Nanobody mutations against a leucyl/phenylalanyl-tRNA--protein transferase

The site on this transferase, from Candidatus Marinarcus aquaticus, mixes aromatic and aliphatic side chains with polar groups across helices, strands and loops. A binder has to cover greasy surface without stranding hydrogen-bonding groups. All structures and binding effects here are computed, and only experiments could confirm them.

Target: MQFEYALLDFKELHVSKKVQSLLDKHTFTLVKNERFEEVIQQINGYHKDSWLLPQYTQILKTLFKTPSRDFELCSFELIEKKSNQLIAGELGYCIGKTYTSLTGFFKKEAQYNNCGKLQLVMLAHYLEQHDFDLWNLGHACMSYKIDLGAKVYQREAFLKRWFKAII

Starting nanobody: EVQLVESGGGLVQAGGSLRLSCAASGFLDIDDLLTWYRQAPGKEREWVAAILNNGKTVYADSVKGRFTISRDNSKNTVYLQMNSLKPEDTAVYYCNVLRFDGGPDEEPYWGQGTQVTVSS

Predicted starting complex, target first:
């Protein structure tokens, strides 16, 4: 069995000029675990073929309510400060010093261009500030992960890093 | 491939106990979540309990305190101990595997189901 994983080392983060401009405006804030239910609802409406099916939602809600050092389900929320609107977000989980992204959404209106990437950049800053060792972005086939600065690891190399970081 | 076989269902009186088993064959990954669902006639399948490969357990509110999920790694088997059974627990019980690892999208693995009938 052979898997490829997109991992981000935070010092390798790439921030495009467009995203840097959004950061410099200070229009948005990133928060954690403040709108979990709304993130679930937005993800379900966003993805036509999401693995986040209704039968998994109850499990996710229960995991969110019962965090532990061995597993914490998290939501992250990109909020427009003036409107208090949820613009982008994702679900992921923490094990030790690792964070793994599961799925997310972003608003596609033109005024929110690049806010999906902004959410990822601000999440990278959050994870680095909280001493995470790595960000597992999952399946390597999506170009935005590489554009963000992630690198592709084969399963054996990934597992060596992952097992070290979850202690 | 992963194959799932449920067993241990049957007829029991209210207040009684049953133990369901789910034997898995094939490869289970480090983040795989082994779960029990149930489906009563005319209702949607609902989640009952789950256990992570590292032993963390979670339960639906309707069964918390009455049901216990566990696993025997040597037999690659997951159990659901059901105590204080109620007629409302009558359903076909299914086990499946949910993958959390951020890899390729995969359909859940479903077992064949085992009937539990709780008489009053």
């Amino acid at each position: 069995m052979q898997f490829e994983y997109a991992l981000l080392d935070f010092k390798e983060l790439h921030v495009s000029k467009k995203v840097q401009s959004l950061l410099d405006k200070h229009t948005f804030t990133l928060v954690k675990n403040e709108r979990f239910e709304e993130v679930i609802q937005q993800i379900n409406g966003y993805h036509k073929d999401s693995w986040l099916l209704p039968q998994y939602t109850q499990i996710l809600k229960t995991l969110f309510k019962t965090p532990s050092r061995d597993f914490e389900l998290c939501s992250f929320e990109l909020i427009e400060k003036k409107s208090n609107q949820l613009i982008a977000g994702e679900l992921g989980y923490c094990i030790g010093k690792t964070y793994t992204s599961l799925t997310g959404f972003f608003k596609k209106e033109a005024q929110y261009n690049n806010c999906g990437k902004l959410q990822l950049v601000m999440l990278a800053h959050y994870l680095e500030q909280h001493d995470f060792d790595l960000w597992n972005l999952g399946h390597a086939c999506m170009s935005y992960k590489i554009d963000l600065g992630a690198k592709v690891y084969q399963r054996e190399a990934f597992l060596k890093r992952w097992f070290k970081a979850i202690i | 491939e992963v194959q799932l076989v449920e067993s241990g269902g049957g007829l029991v009186q209210a207040g009684g106990s049953l133990r369901l088993s789910c034997a898995a064959s094939g490869f289970l990954d480090i983040d795989d979540l082994l779960t029990w669902y149930r489906q009563a006639p005319g209702k949607e399948r609902e989640w009952v309990a789950a256990i992570l490969n590292n032993g963390k357990t979670v339960y639906a509110d309707s069964v918390k305190g009455r049901f216990t999920i566990s696993r025997d790694n040597s037999k690659n088997t997951v159990y659901l101990q059901m105590n204080s059974l109620k007629p409302e627990d009558t359903a076909v019980y299914y086990c499946n595997v949910l993958r959390f690892d951020g890899g390729p999208d995969e359909e859940p693995y479903w077992g064949q189901g085992t009937q539990v009938t709780v008489s009053s």

Numbering is sequential along each chain. Each candidate is built on and compared with the template, the best design so far.

1. D31N and P108E change CDR1 Asp31, which hydrogen-bonds to target Tyr93, and CDR3 Pro108, which rests against target Tyr56. The predicted effect is positive, and this becomes the template. Asn31 keeps the bond and adds target Leu102, while Glu108 meets target Leu52. A neutral amide may suit these greasy surroundings, but the pose also shifts, so neither mutation can take the credit.

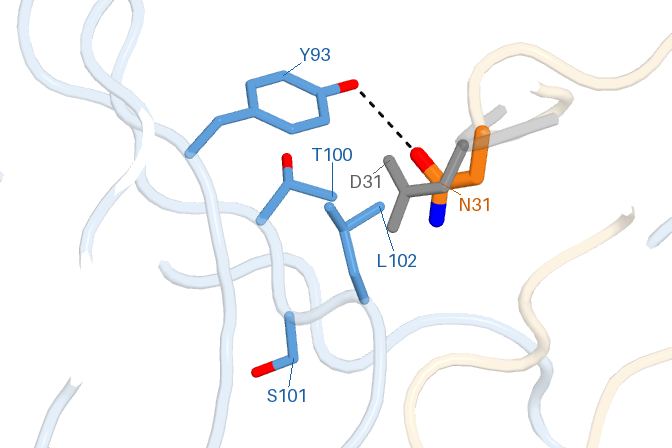
D31N near target Tyr93 and Leu102, with the old binder overlaid on the new pose (old side chain gray, new orange, target blue). Dashes in these pictures mark polar contacts in a single prediction; the description keeps to bonds found in a majority of the models.

2. F100M and G102K are both in CDR3, where Phe100 contacts target Leu102 and Thr103, and Gly102 bonds backbone to backbone with that leucine. The pair is predicted to be deleterious. Lys102 keeps the bond and forms a salt bridge with target Glu90, but Met100 loses Thr103. Lost ring packing or the cost of accommodating lysine may outweigh the bridge.

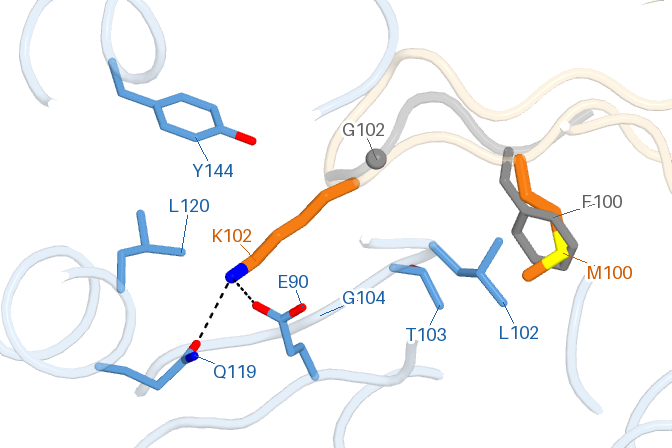
F100M and G102K with target Glu90, Leu102, Thr103 and Gln119.

3. G103L replaces a CDR3 glycine whose backbone hydrogen-bonds to target Thr103 and Gly104. The predicted effect is strongly negative. Leu103 contacts target His139, but those bonds vanish and the pose moves. Glycine probably allows a close approach that a side chain obstructs.

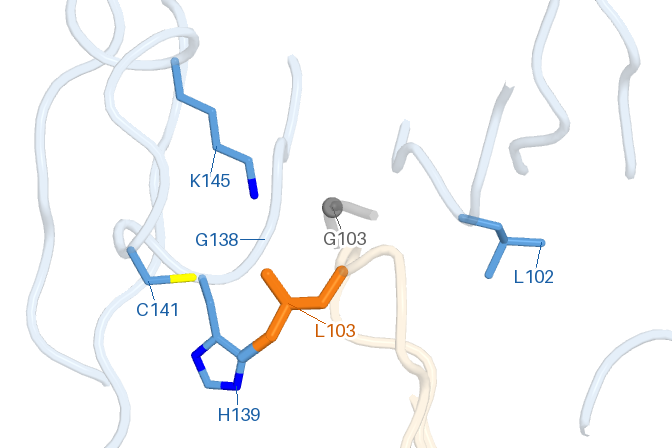
G103L near target Leu102 and His139, with the old binder overlaid on the new pose.

4. F100W and G103N alter the ring lying against target Leu102 and Thr103, and the glycine bonded to Thr103 and Gly104. This candidate is predicted to be neutral, so the template stays. Asn103 trades the backbone bonds for contact with target His139, while Trp100 spans target Leu60, Tyr93 and Leu102. A gain and a loss may be cancelling.

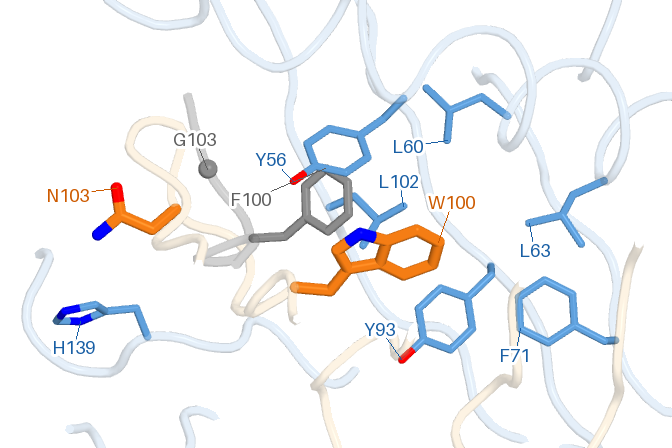
F100W and G103N among target Leu60, Tyr93, Leu102 and His139.

5. D29V and G102V replace CDR1 Asp29, which contacts target Phe3 and hydrogen-bonds to Tyr5 and His139, and Gly102, bonded to target Leu102. Together they are predicted to be highly deleterious. The pose shifts, Val29 only grazes His139, and Val102 meets target Ser101 and Tyr144 without the backbone bond. A branched residue may distort CDR3, though either mutation could be responsible.

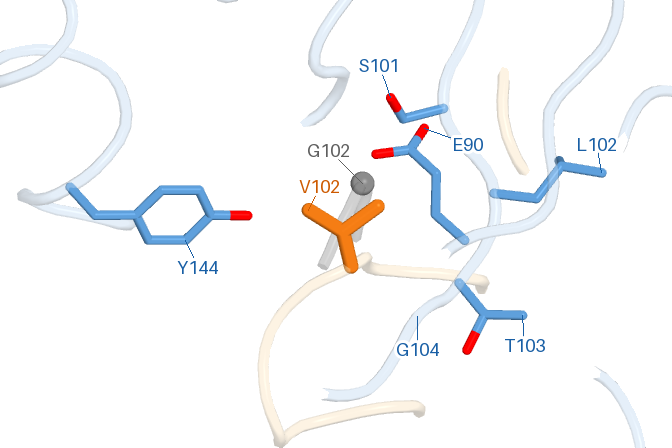
G102V near target Ser101, Leu102 and Tyr144, with the old binder overlaid on the new pose.

6. G103N alone replaces the glycine bonded to target Thr103 and Gly104. Its predicted effect is negative. Asn103 loses both partners and merely brushes target Met142, which suggests that Trp100 compensates for this mutation in candidate 4.

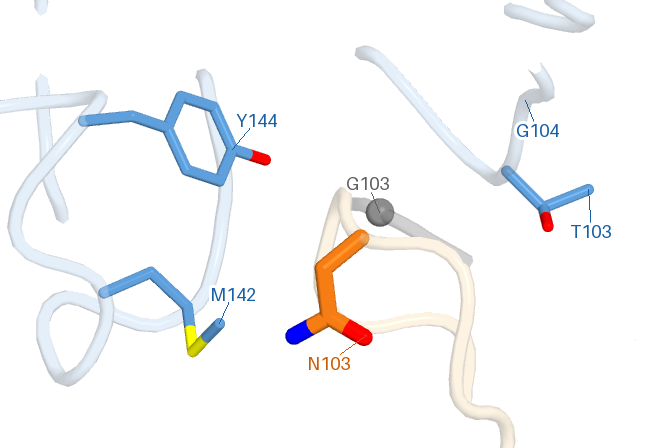
G103N with target Thr103, Gly104 and Met142.

7. T35Y and D101Y enlarge CDR1 Thr35, which touches target Ile59, and CDR3 Asp101, whose backbone bonds to target His139 and Lys145. A large negative effect is predicted. Tyr35 adds a hydrogen bond to target Tyr56 and Tyr101 keeps its backbone bonds, yet binder Leu33 loses target Ile59 and binder Gly102 loses its backbone bond. The added bulk may displace neighbors.

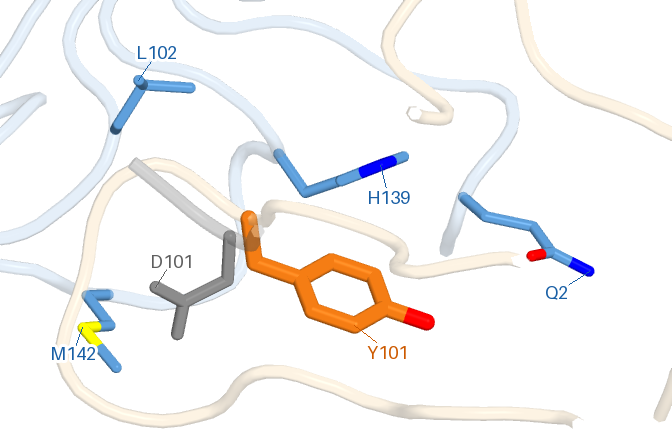
D101Y with target Leu102, His139 and Met142.

8. P104V and E108R change CDR3 Pro104, which lies against target Tyr46 and bonds through its backbone to His47, and Glu108, next to target Leu52. The candidate is predicted to be strongly deleterious. Val104 meets target Met142 instead, Arg108 lies along target Trp51 and Tyr56, and binder Leu33 and Thr35 leave target Ile59. Losing proline's rigidity or reversing the charge could each unsettle the loop.

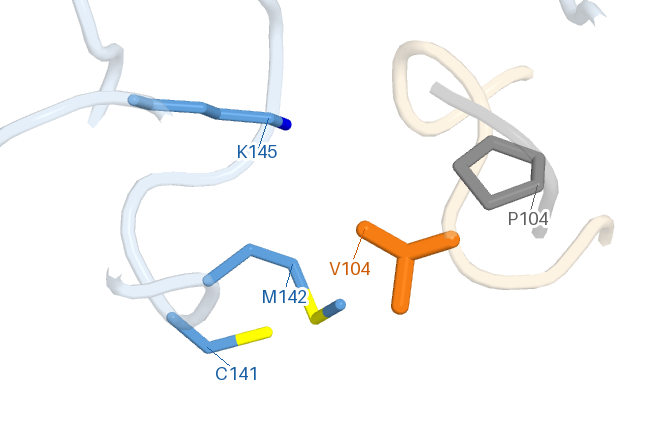
P104V near target Met142 and Lys145, with the old binder overlaid on the new pose.

9. I30F and E106A change CDR1 Ile30, which touches target Trp162, and CDR3 Glu106, hydrogen-bonded to target His47. The pair is predicted to be beneficial and is carried forward. Phe30 reaches target Tyr5, Phe158, Leu159 and Trp162, while Ala106 and binder Phe100 gain target Trp51. Better nonpolar coverage is a likely reason, though each mutation's share is unknown.

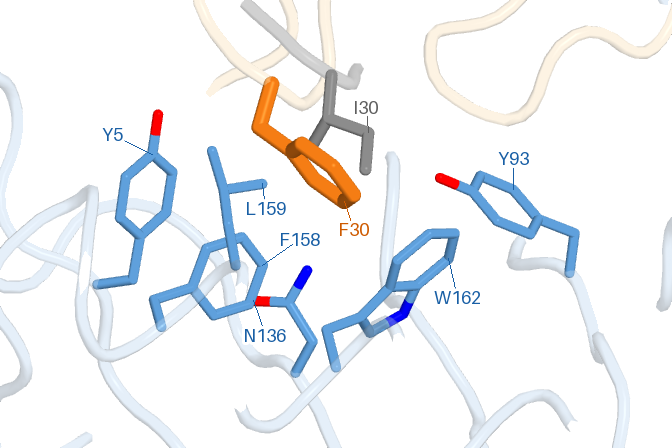
I30F among target Tyr5, Phe158, Leu159 and Trp162.

10. F27Y and V58S add hydroxyls at CDR1 Phe27, which contacts target Met1, and CDR2 Val58, which contacts target Thr62 and Leu63. The predicted effect is sharply negative. Tyr27 hardly reaches Met1 or Phe3, and Ser58 retains only Leu63. Both mutations seem to weaken nonpolar packing.

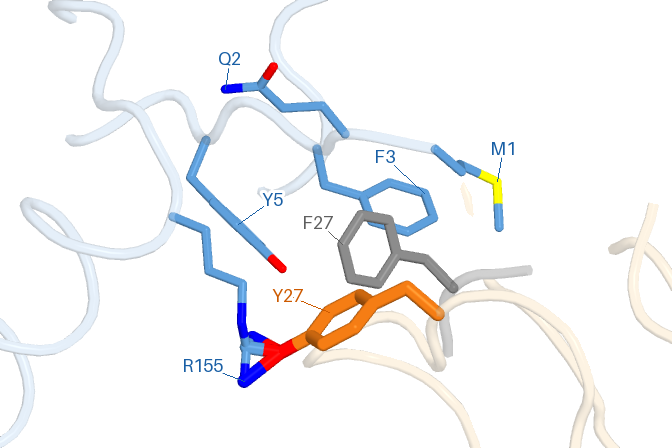
F27Y with target Met1 and Phe3.

11. L98I and G102S alter CDR3 Leu98, set against target Trp51 and Tyr56, and Gly102, bonded to target Leu102. This is predicted to be very deleterious. Ile98 keeps its partners, and Ser102 even adds hydrogen bonds to target Lys145 and the Leu137 backbone. However, binder Leu33 and Thr35 lose target Ile59, so the local gains may cost fit elsewhere.

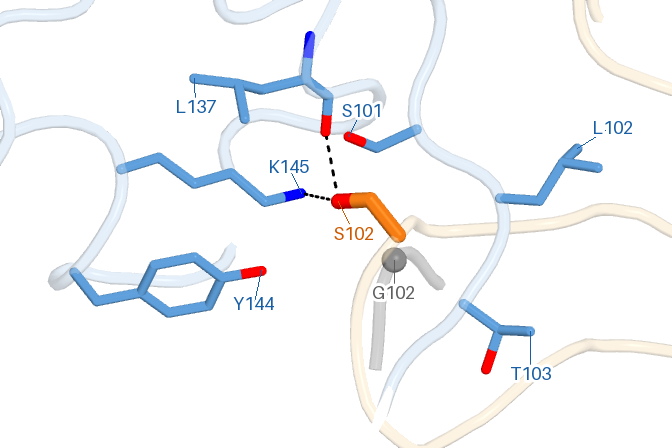
G102S with target Leu102, Leu137 and Lys145.

12. N53T and F100Y change CDR2 Asn53, hydrogen-bonded to target Tyr93, and Phe100, which contacts target Trp51, Leu102 and Thr103. The predicted effect is negative and large. Thr53 loses the bond, Tyr100 loses Thr103, and framework Trp47 loses its bonds to target Gln55 and Gln58. Threonine may be too short, and the tyrosine hydroxyl poorly accommodated.

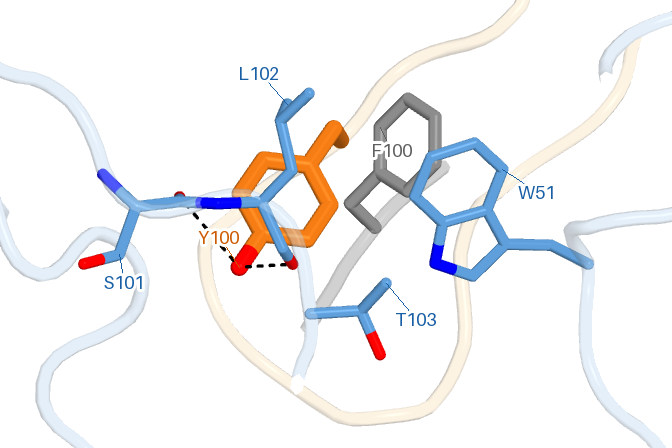
F100Y with target Trp51, Leu102 and Thr103.

13. G55I places a side chain at a CDR2 glycine that has no lasting target contact. It is predicted to be beneficial, giving a new template. Ile55 settles against target Ile95, and binder Asn53 gains packing with target Tyr93 and Ile95. The mutation probably buries more of this hydrophobic patch.

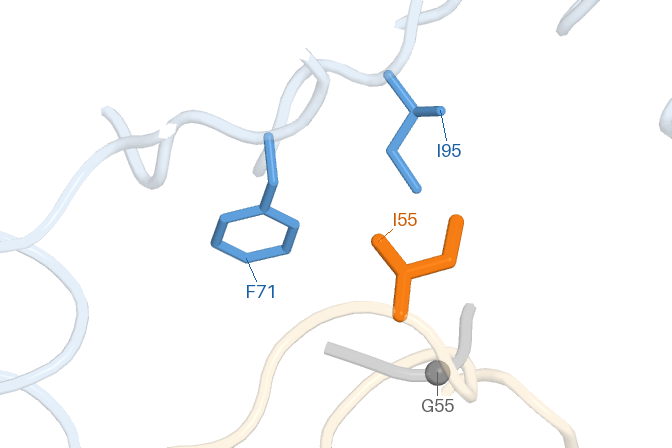
G55I with target Phe71 and Ile95.

14. D29V alone replaces the aspartate that contacts target Phe3 and hydrogen-bonds to Tyr5. The predicted effect is negligible, and the template is unchanged. Val29 touches both rings, and the backbone of binder Phe30 now bonds to Tyr5. This points toward G102V as the problem in candidate 5, although the template differs.

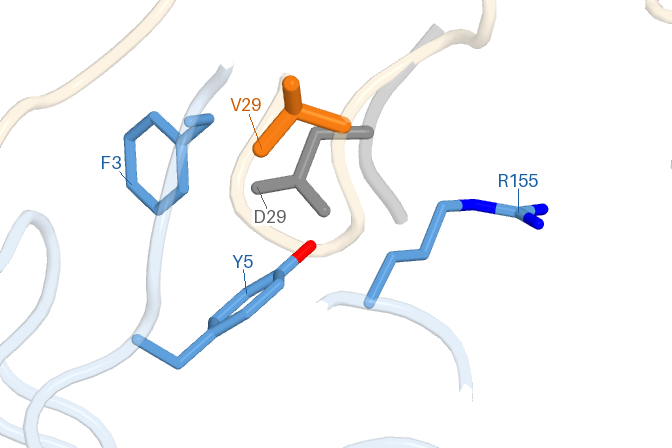
D29V with target Phe3 and Tyr5.

15. D101I replaces an aspartate that touches target Met142 and bonds through its backbone to Lys145. It is predicted to be neutral and is not kept. Ile101 makes only glancing contact with target His139, and binder Gly102 loses its backbone bond. The contacts do not explain this tolerance.

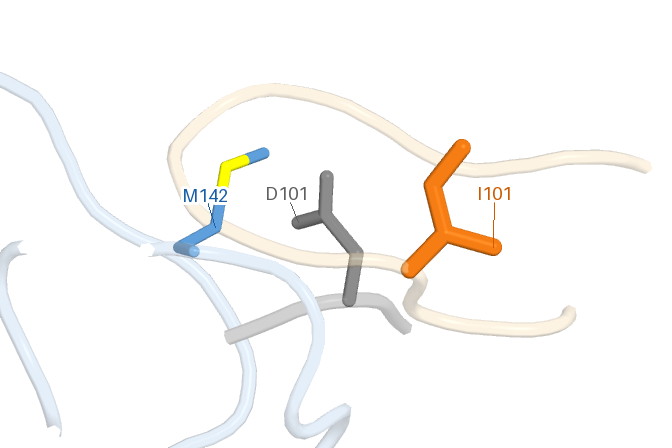
D101I near target Met142.

16. F100Y and D101A change the ring against target Trp51, Leu102 and Thr103, and the aspartate beside target Met142 and Lys145. A negative effect is predicted. Tyr100 again loses Thr103, Ala101 scarcely touches the target, and binder Gly103 loses its bond to target Gly104. Since position 101 tolerates isoleucine, tyrosine is the likelier cause, though it is never tested alone.

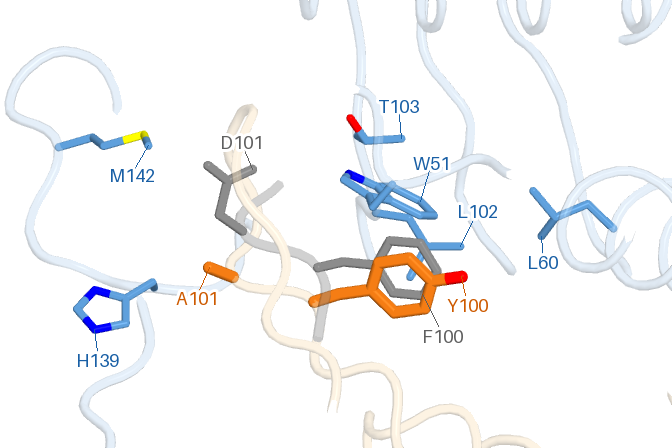
F100Y and D101A with target Trp51, Leu102, Thr103 and His139.

Candidate 13 is the best overall, carrying I30F, D31N, G55I, E106A and P108E. It is predicted to be far better than the start, with a confidently modelled interface.

Final nanobody: EVQLVESGGGLVQAGGSLRLSCAASGFLDFNDLLTWYRQAPGKEREWVAAILNNIKTVYADSVKGRFTISRDNSKNTVYLQMNSLKPEDTAVYYCNVLRFDGGPDAEEYWGQGTQVTVSS

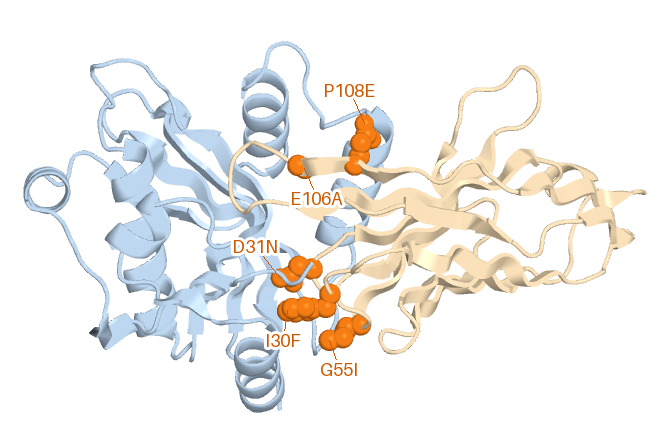
The final complex, with the target pale blue, the binder pale orange and mutated side chains as orange spheres.

The predictions favor nonpolar cover for this target's greasy patches: an aromatic at binder position 30 against target Phe158, Leu159 and Trp162, isoleucine at 55 against target Ile95, and Leu98 and Ala106 against target Trp51. Binder position 100 suits phenylalanine, and possibly tryptophan. Binder Leu33, Thr35, Trp47 and Val58 cover the target helix around Ile59, while Asn31, Asn53 and Glu108 supply hydrogen bonds to target Tyr93 and Tyr56. Positions 29 and 101 appear more permissive.

The predictions also favor keeping binder Gly103 and, less certainly, Gly102 and Pro104, so that CDR3 can lie close to the target strand. On evidence from paired mutations, they disfavor tyrosine at binder positions 27, 35 and 100, serine at 58, and new polar contacts gained at the expense of existing packing.